A helix-borne tryptophan, the only one in the site, was the most distinctive residue on this face of the target, a precorrin-2 dehydrogenase/sirohydrochlorin ferrochelatase family protein from an unclassified Vulcanisaeta. All structures and outcomes here were model predictions, and experiments might disagree.

Target sequence: MELVRGNAHDEELLRRNLEWADLVIIATNDQSINEKVRKLAKDMRKFFNDATNAEETEVVVPFESEINGIRVAVTTEGLSGIVARRTLEKIMNTLREDEELMNMARVWYAVKSKLKEVVSDVRTRLDLYMELDNDEKFNELAKKGFIDEALKYVMNKISSHN

Starting minibinder, 71 residues: MRRLPLDPETLAAHARRHGLEMRELALDDDGDFLFVFRAERDADDPLSPEEIERLVRSFARELGISLRPPS

The predicted pose of the binder on its target:
Amino acid sequence: MELVRGNAHDEELLRRNLEWADLVIIATNDQSINEKVRKLAKDMRKFFNDATNAEETEVVVPFESEINGIRVAVTTEGLSGIVARRTLEKIMNTLREDEELMNMARVWYAVKSKLKEVVSDVRTRLDLYMELDNDEKFNELAKKGFIDEALKYVMNKISSHN
Amino acid sequence: MRRLPLDPETLAAHARRHGLEMRELALDDDGDFLFVFRAERDADDPLSPEEIERLVRSFARELGISLRPPS
């Protein structure tokens, strides 16, 4: 793998590398650069990705990060990698500072793990998740991060039987 | 997302499995990239246009992208 640095307006650099190539994947953040490169590739009779086809897939380089089991990936689908990176950082900072959400995540992870252990039927578990999501007392406990109390509440709810 | 997100190292590894060399053209400091690929060959062991097309199309299928053929 080779990295070549240059200016998009350096037409000799572009031509030299396109001559070397059999295939060009056009995925810059600048549509005028994309158009220029597409025209050059077409004139040189090279394979290239087709942005005008509805089925065309753009190649993107996503930014991702993880917090508390939550994985976030951001792409601007080739418009700007800098924007994608800055957007991800803003999202991660927002998540990191949301104490109630982070508490809810930890409680839900514990509750789901316990329910998988003691309730084998998938449909029953899914019904329980929906019920708990709408349960005011459970949500109060989850927002406060009271894992043990939430587990006791859920187990008691299951034990009271249908 | 339906698009296949690829970092350059992963993309290069996929290309090598299909017999392609990759160059990454970093066109400015803002992360503007072109990726160019060449079917591996020597001057004394050339590939036919049909062989090159097969390798390129095999790679494109793995990426899930549509290609504009040379014409």

Binder strands 2 and 3 paired with the target backbone and gathered side chains around that tryptophan, W20, while the binder's second helix and tail covered target L23 and F47. Each candidate carried two replacements in the running best, initially this starting design.

Candidate 1 made the replacements A26E and F59N, which sharply lowered predicted affinity. In binder strand 2, A26 had formed backbone hydrogen bonds with target V4 and G6, and in helix 2, F59 had rested on target L23. The candidate could not be placed reliably, so its contacts were unknown. A polar asparagine may have suited the leucine poorly, though either replacement could have been responsible.

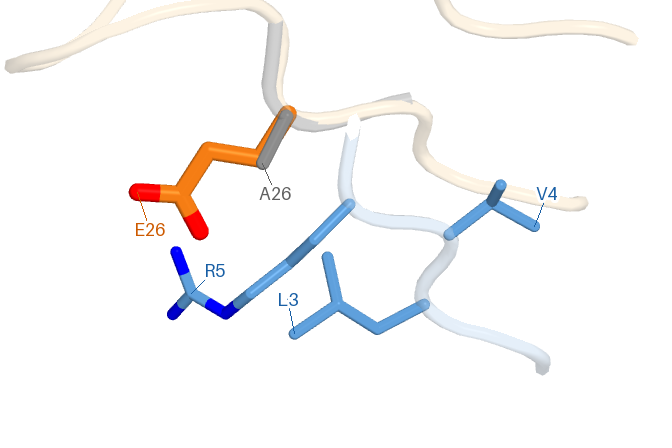
A26E laid onto the earlier pose near target L3, V4 and R5, with the old side chain gray, the new one orange and target residues blue. In every panel, a dashed line is a polar contact in that particular model; some don't hold up in repeat predictions, and the text doesn't count them.

Candidate 2, R23S with F33Y, was predicted to stand level with the running best. Binder R23 had formed a salt bridge with target E2 and a hydrogen bond with target N17, whereas serine kept only the contact with target W20. Either ring at binder position 33 just grazed target A27 and T28. The arginine's polar contacts therefore seemed dispensable.

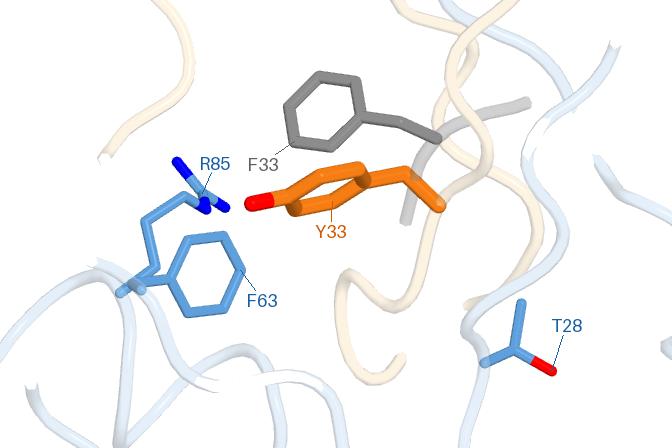
F33Y with target T28, F63 and R85.

In the model, E24Q with F35L appeared to leave candidate 3 better at binding. Binder Q24 kept the glutamate's backbone bonds to target E2 and V4 and its packing against L3. In strand 3, binder L35 retained the backbone bond to target I25 and added nonpolar contact with I25 and V61. The binder's N-terminus also reached target A54 and E58. The added packing may have helped, but neither replacement was isolated. Both were carried forward.

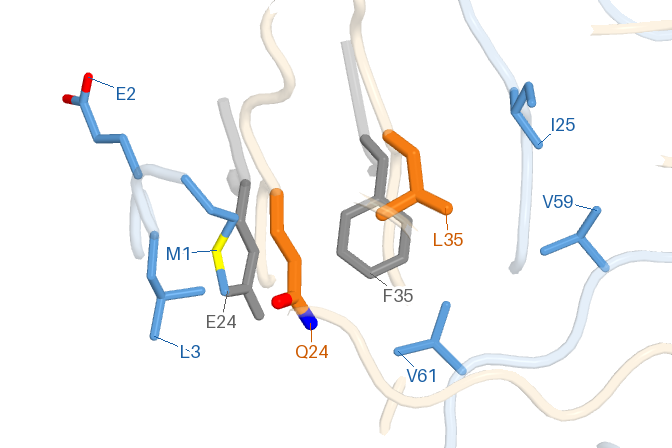
E24Q and F35L with target E2, L3, I25 and V61.

Candidate 4, D32N with F33Y, behaved in the prediction as an equivalent of the running best. Binder N32, like the aspartate, lay against target T28 and hydrogen-bonded to the N29 backbone, a job that needs no charge. Binder Y33 preserved the backbone bond to target A27 and the packing on V61, with no evident partner for its hydroxyl. Candidate 3 stayed in place.

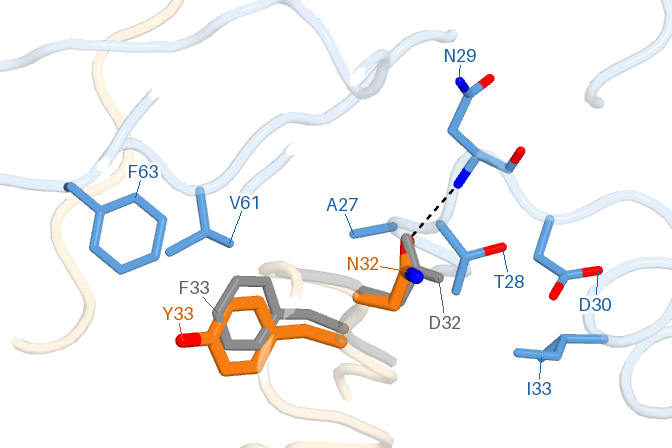
D32N and F33Y with target A27, T28, N29 and V61.

In candidate 5, L4H and R38L greatly reduced predicted affinity. Binder L4, in strand 1, had touched target T57 and paired with the backbone of E58 and V60, but histidine held no stable contact. The pose shifted, and binder position 38 left target W20 for D22, L23 and I25. This suggested that strand 3 had slipped out of register, though the responsible replacement was unclear.

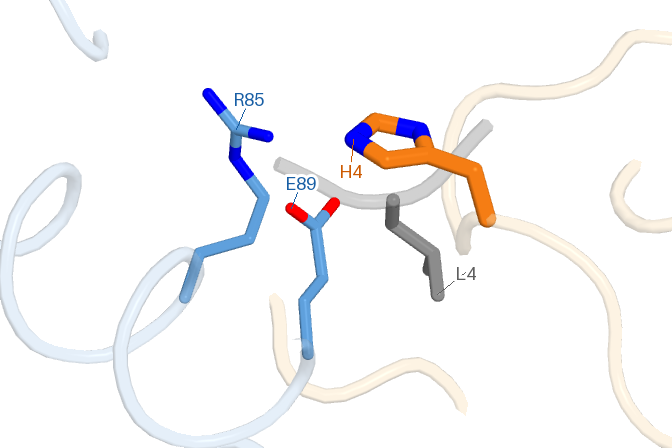
L4H, with the old binder laid onto the new pose, near target R85 and E89.

The prediction for L11A with L27R placed candidate 6 below the running best. Binder L11, in helix 1, had only brushed target V59, and alanine made no lasting contact. Binder L27, in strand 2, had packed and backbone-bonded with target A8, whereas arginine merely skimmed A8 and D30. Binder A26 also lost its bond to target G6, so the long, charged side chain may have loosened this end of the strand.

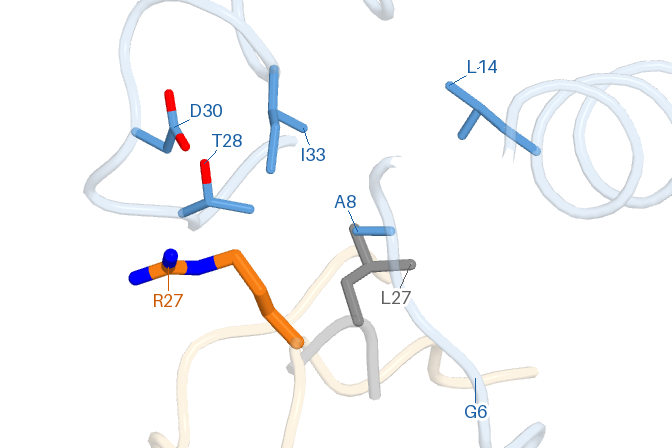
L27R among target G6, A8, L14 and D30.

With V56I and R68L, candidate 7 appeared no better or worse at binding in the model. The larger binder I56, in helix 2, kept target L23 and F47 and also reached D22. In the binder's tail, L68 gave up the salt bridge to target D50 but escaped the like charge of target K42, while preserving the packing and the backbone bond to target F48. The electrostatic effects may have cancelled or simply been small.

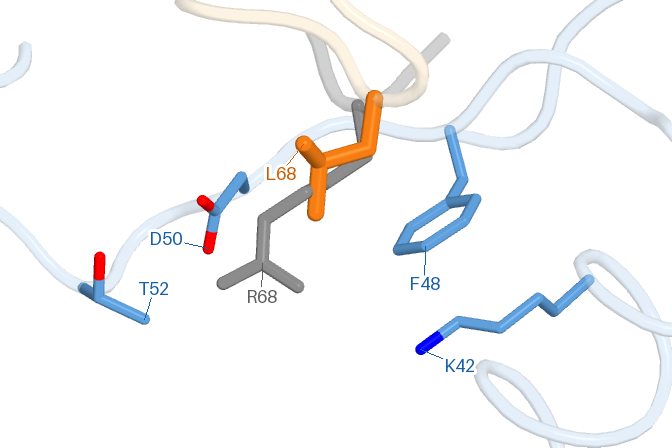
R68L with target K42, F48, D50 and T52.

Candidate 8, L11F with D30S, behaved as a compromised binder in the model. Binder F11 reached target I25 in a shifted pose. Binder D30, in a loop, had touched target S80 and hydrogen-bonded to the backbone of G81 and I82, and serine kept none of this. Aspartate often suits the exposed backbone at the start of a helix, so its loss was one possible cause, and the bulk of the new ring was another.

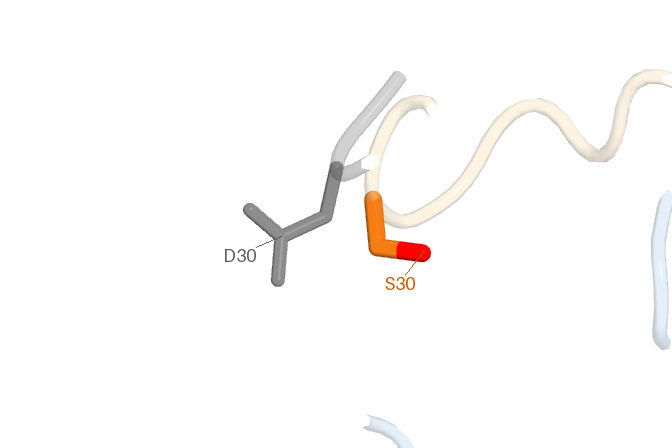
D30S, with the old binder laid onto the new pose and no target residue near enough to draw.

The replacements L25I and E53I lowered the computed affinity of candidate 9. Binder I25, in strand 2, kept target N17 and added V4, while I53, in helix 2, lay on target F47 as the glutamate had. Farther away, the binder's N-terminal segment lost contacts with target T57 and E58. The local contacts did not explain the decline.

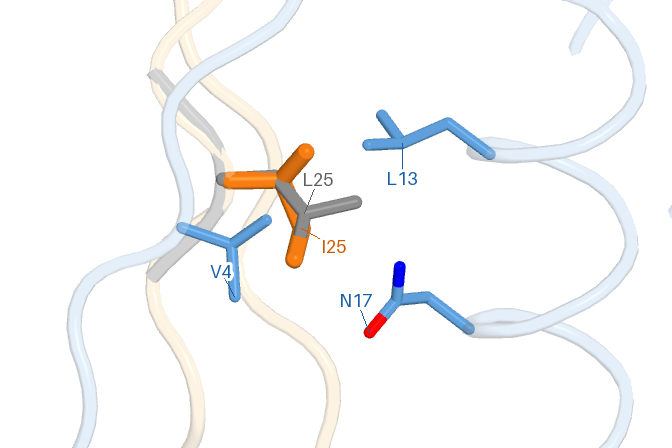
L25I, with the old binder laid onto the new pose, beside target V4, L13 and N17.

Modelling R23L with F59W put candidate 10 below the running best. Binder L23 still touched target E2 and W20 but lacked the arginine's salt bridge and hydrogen bond. Binder W59 extended from target L23 to I25. Since candidate 2 had lost the same polar bonds without apparent cost, the large indole or the leucine itself seemed a likelier problem than the missing charge.

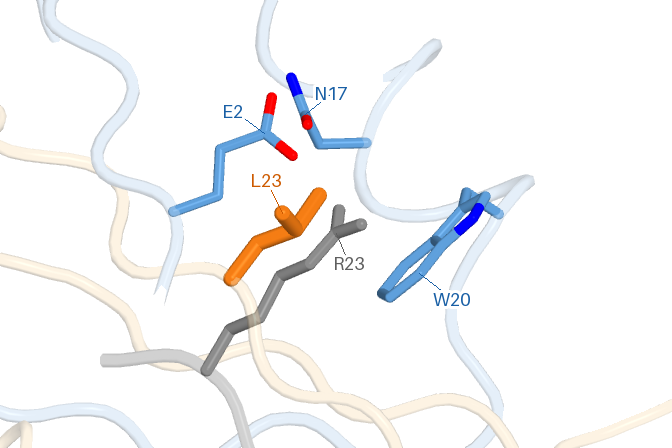
R23L with target E2, N17 and W20.

In the model, F33Y with V36L left candidate 11 better at binding. Binder Y33 repeated the phenylalanine's contacts. Binder L36, in strand 3, kept target W20, A21 and V24 and stretched to N17, and a salt bridge appeared between binder D29 and target R5. The longer leucine plausibly filled the space beside the target helix more fully. F33Y had appeared in two neutral pairs, which fitted that reading without proving it. This became the running best.

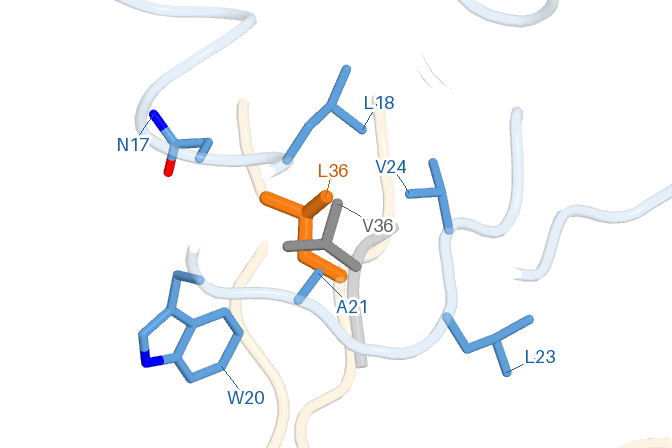
V36L among target N17, W20, A21 and V24.

Candidate 12, L25M with E53L, was predicted to be a severely compromised binder. Binder M25 added target L13 and L14 to the leucine's partners, V4 and N17, and binder L53 stayed on target F47. Wider contact was thus no guarantee of improvement. As in candidate 9, binder E53 had become hydrophobic, hinting that the glutamate mattered in a way the contacts missed, but position 25 had changed both times too.

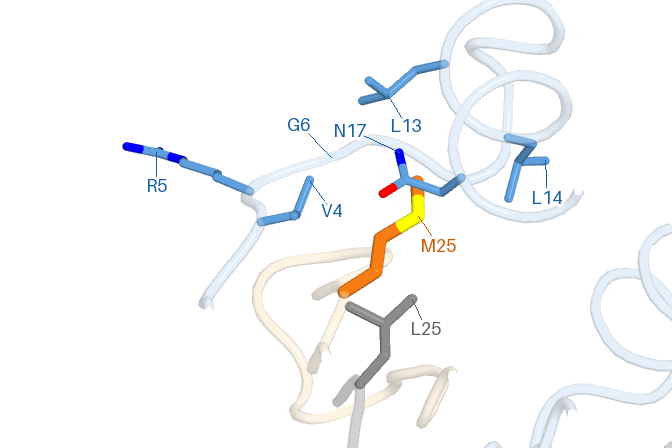
L25M with target V4, L13, L14 and N17.

For candidate 13, L25F and D32N kept predicted affinity about the same. Binder F25 spread beyond target V4 and N17 to G6, L13 and L14, and binder N32 again matched the aspartate at target T28 and N29. Position 25 apparently had room for a large ring, which made bulk alone a poor explanation for the preceding result. Candidate 11 remained the running best.

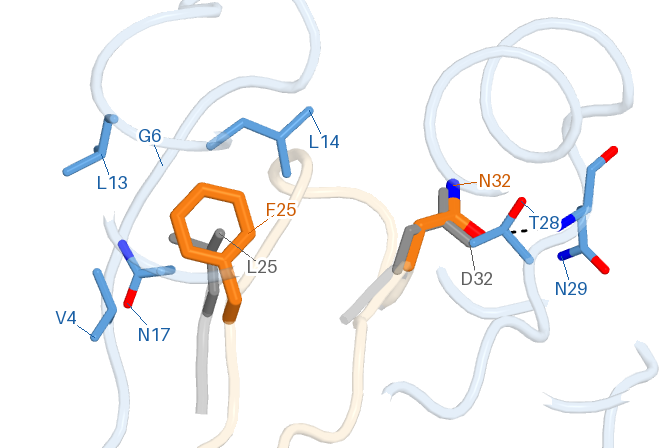
L25F and D32N with target V4, L13, L14, N17, T28 and N29.

The calculation for M1F with Q24E set candidate 14 level with the running best. At the binder's N-terminus, phenylalanine exchanged the methionine's contacts with target A51, A54 and E58 for V60. Binder E24 held the same backbone bonds to target E2 and V4, and the same packing on L3, as glutamine. That position seemed to work largely through its main chain.

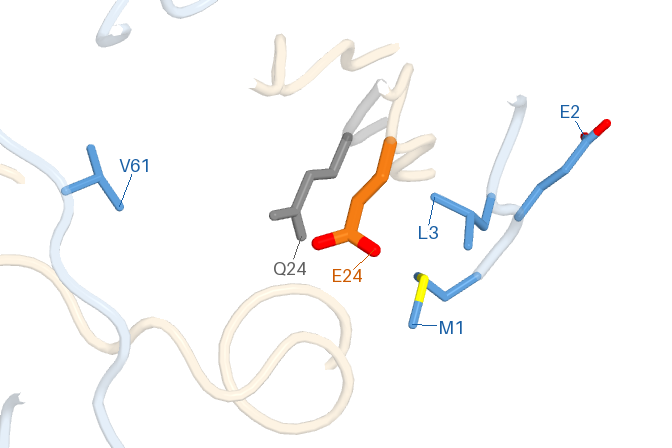
Q24E with target M1, E2, L3 and V61.

With D32N and L35F, candidate 15 appeared to bind better in the model. Binder N32 kept the aspartate's contacts. Binder F35 retained the backbone bond to target I25 and the contact with V61, while its other packing moved from I25 to A27. Binder L27 gained target L14, and binder D28 bonded to the backbone of target G6 and A8. Both replacements were carried forward. Phenylalanine had now left and returned in improving pairs, so its value may have depended on its neighbours.

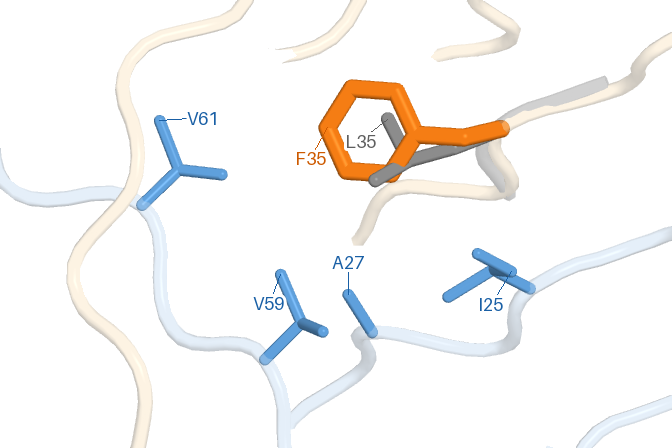
L35F with target I25, A27, V59 and V61.

Candidate 16, F37I with A39H, behaved as a weaker binder in the prediction. In strand 3, binder I37 preserved the backbone bonds to target D22 and L23 and the packing on L23 and I25, while binder H39 added a hydrogen bond to target D22. Elsewhere, contacts with target G6, L13 and L14 were lost. Isoleucine may have covered the nonpolar surface less well than the ring, although histidine could also have been at fault.

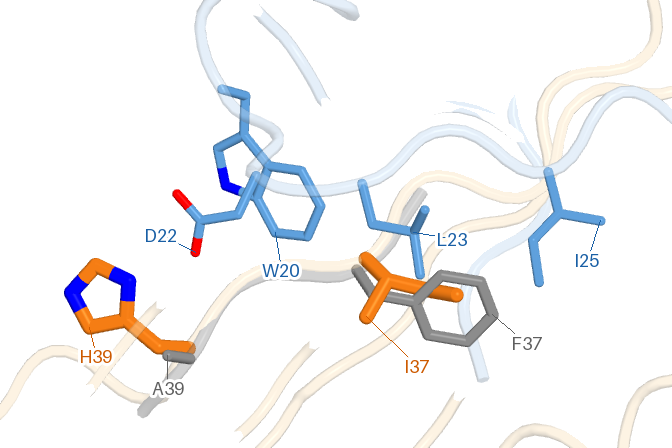
F37I and A39H, with the old binder laid onto the new pose, beside target W20, D22, L23 and I25.

In candidate 17, Q24L and R68K left computed affinity essentially unchanged. Binder L24 reproduced the glutamine's contacts with target E2, L3 and V4. Binder K68 lost the salt bridge to target D50 but kept the packing on F48 and D50 and the backbone bond to F48. As in candidate 7, that salt bridge looked optional.

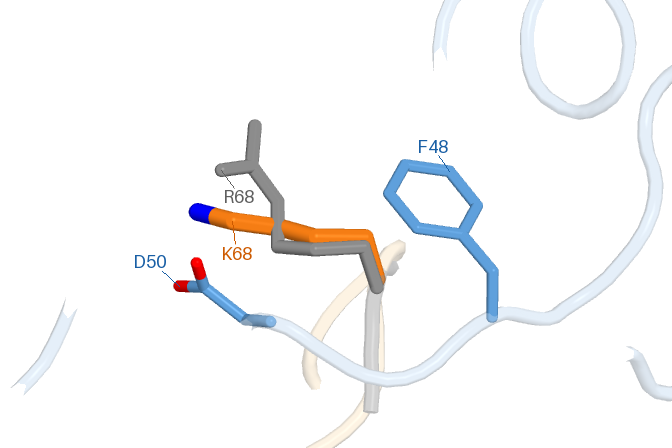
R68K with target F48 and D50.

Modelling F37Q with R68W placed candidate 18 far below the running best. No dependable pose emerged from which to read new contacts. Binder F37 had covered target L23 and I25, a surface ill suited to a polar amide, and binder R68 had lain along target F48 and D50, where a rigid indole might not fit. Either mismatch could have disrupted the backbone pairing.

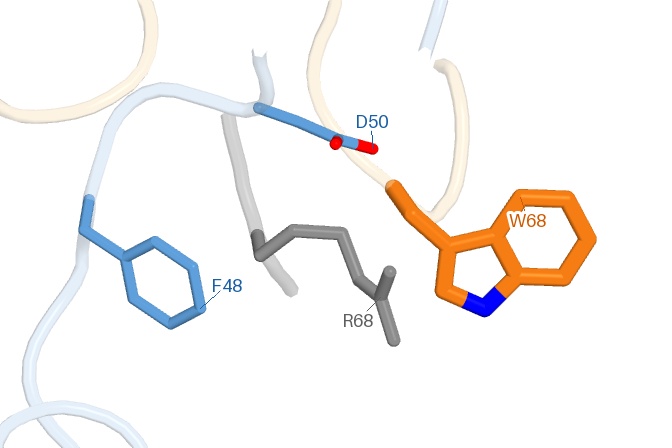
R68W laid onto the earlier pose beside target F48 and D50.

In the model, R2M with E21D left candidate 19 neither better nor worse at binding. Binder R2 had made a backbone bond with target E58, whereas methionine only skirted target E56 through V59. In strand 2, the shorter binder D21 still met target W20. The pairing at position 2 therefore seemed to matter little.

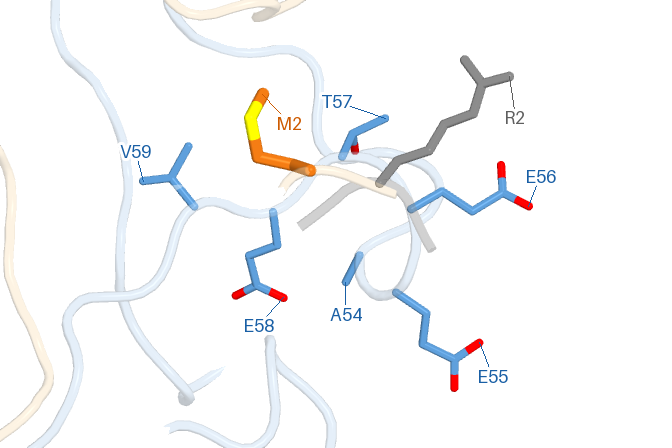
R2M near target E56, T57, E58 and V59.

The overall best was candidate 15, predicted to bind far better than the starting design and with a confidently modelled interface. It carried E24Q, D32N, F33Y and V36L, with binder position 35 back at phenylalanine.

Final sequence: MRRLPLDPETLAAHARRHGLEMRQLALDDDGNYLFLFRAERDADDPLSPEEIERLVRSFARELGISLRPPS

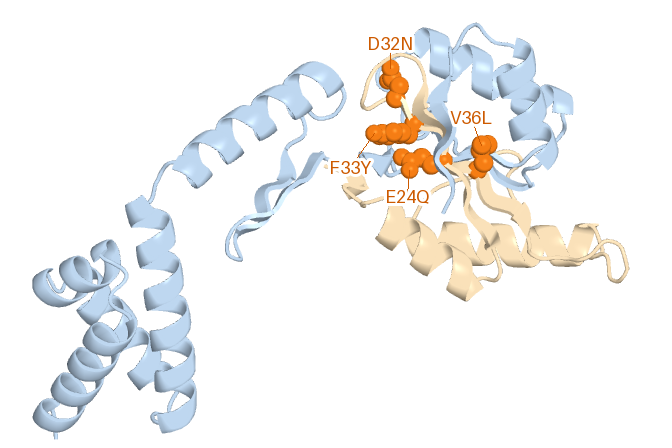
The whole final complex, with the target pale blue, the binder pale orange and side chains that differ from the start as orange spheres.

The predictions favored a binder held by backbone pairing: strand 1 along target E58 to V60, strand 2 along target E2 to G6, strand 3 along target D22 to A27, and the tail along target F48 and D50. Nonpolar side chains filled in around this framework. The favored set had leucine at binder positions 4 and 27, leucine at 36 beside target W20, and aromatic rings at 33 and 35 on target V61. Binder F37, V56 and F59 covered the patch formed by target L23, I25 and F47. Among polar residues, it kept binder D30, R38 and E53, with a small hydrogen-bonding side chain at 32. Binder positions 24 and 68 accepted several side chains, and the salt bridges from 23 and 68 appeared unnecessary.

Because replacements came in pairs, the warnings were inferences. The predictions disfavored candidates that put polar or charged residues at binder positions 4, 26, 27, 37 or 59, or that made 38 or 53 hydrophobic. They also disfavored those that removed binder D30 or resized the rings at 37 and 59. What they favored was preserving the strand pairing and making conservative changes to the side chains along it.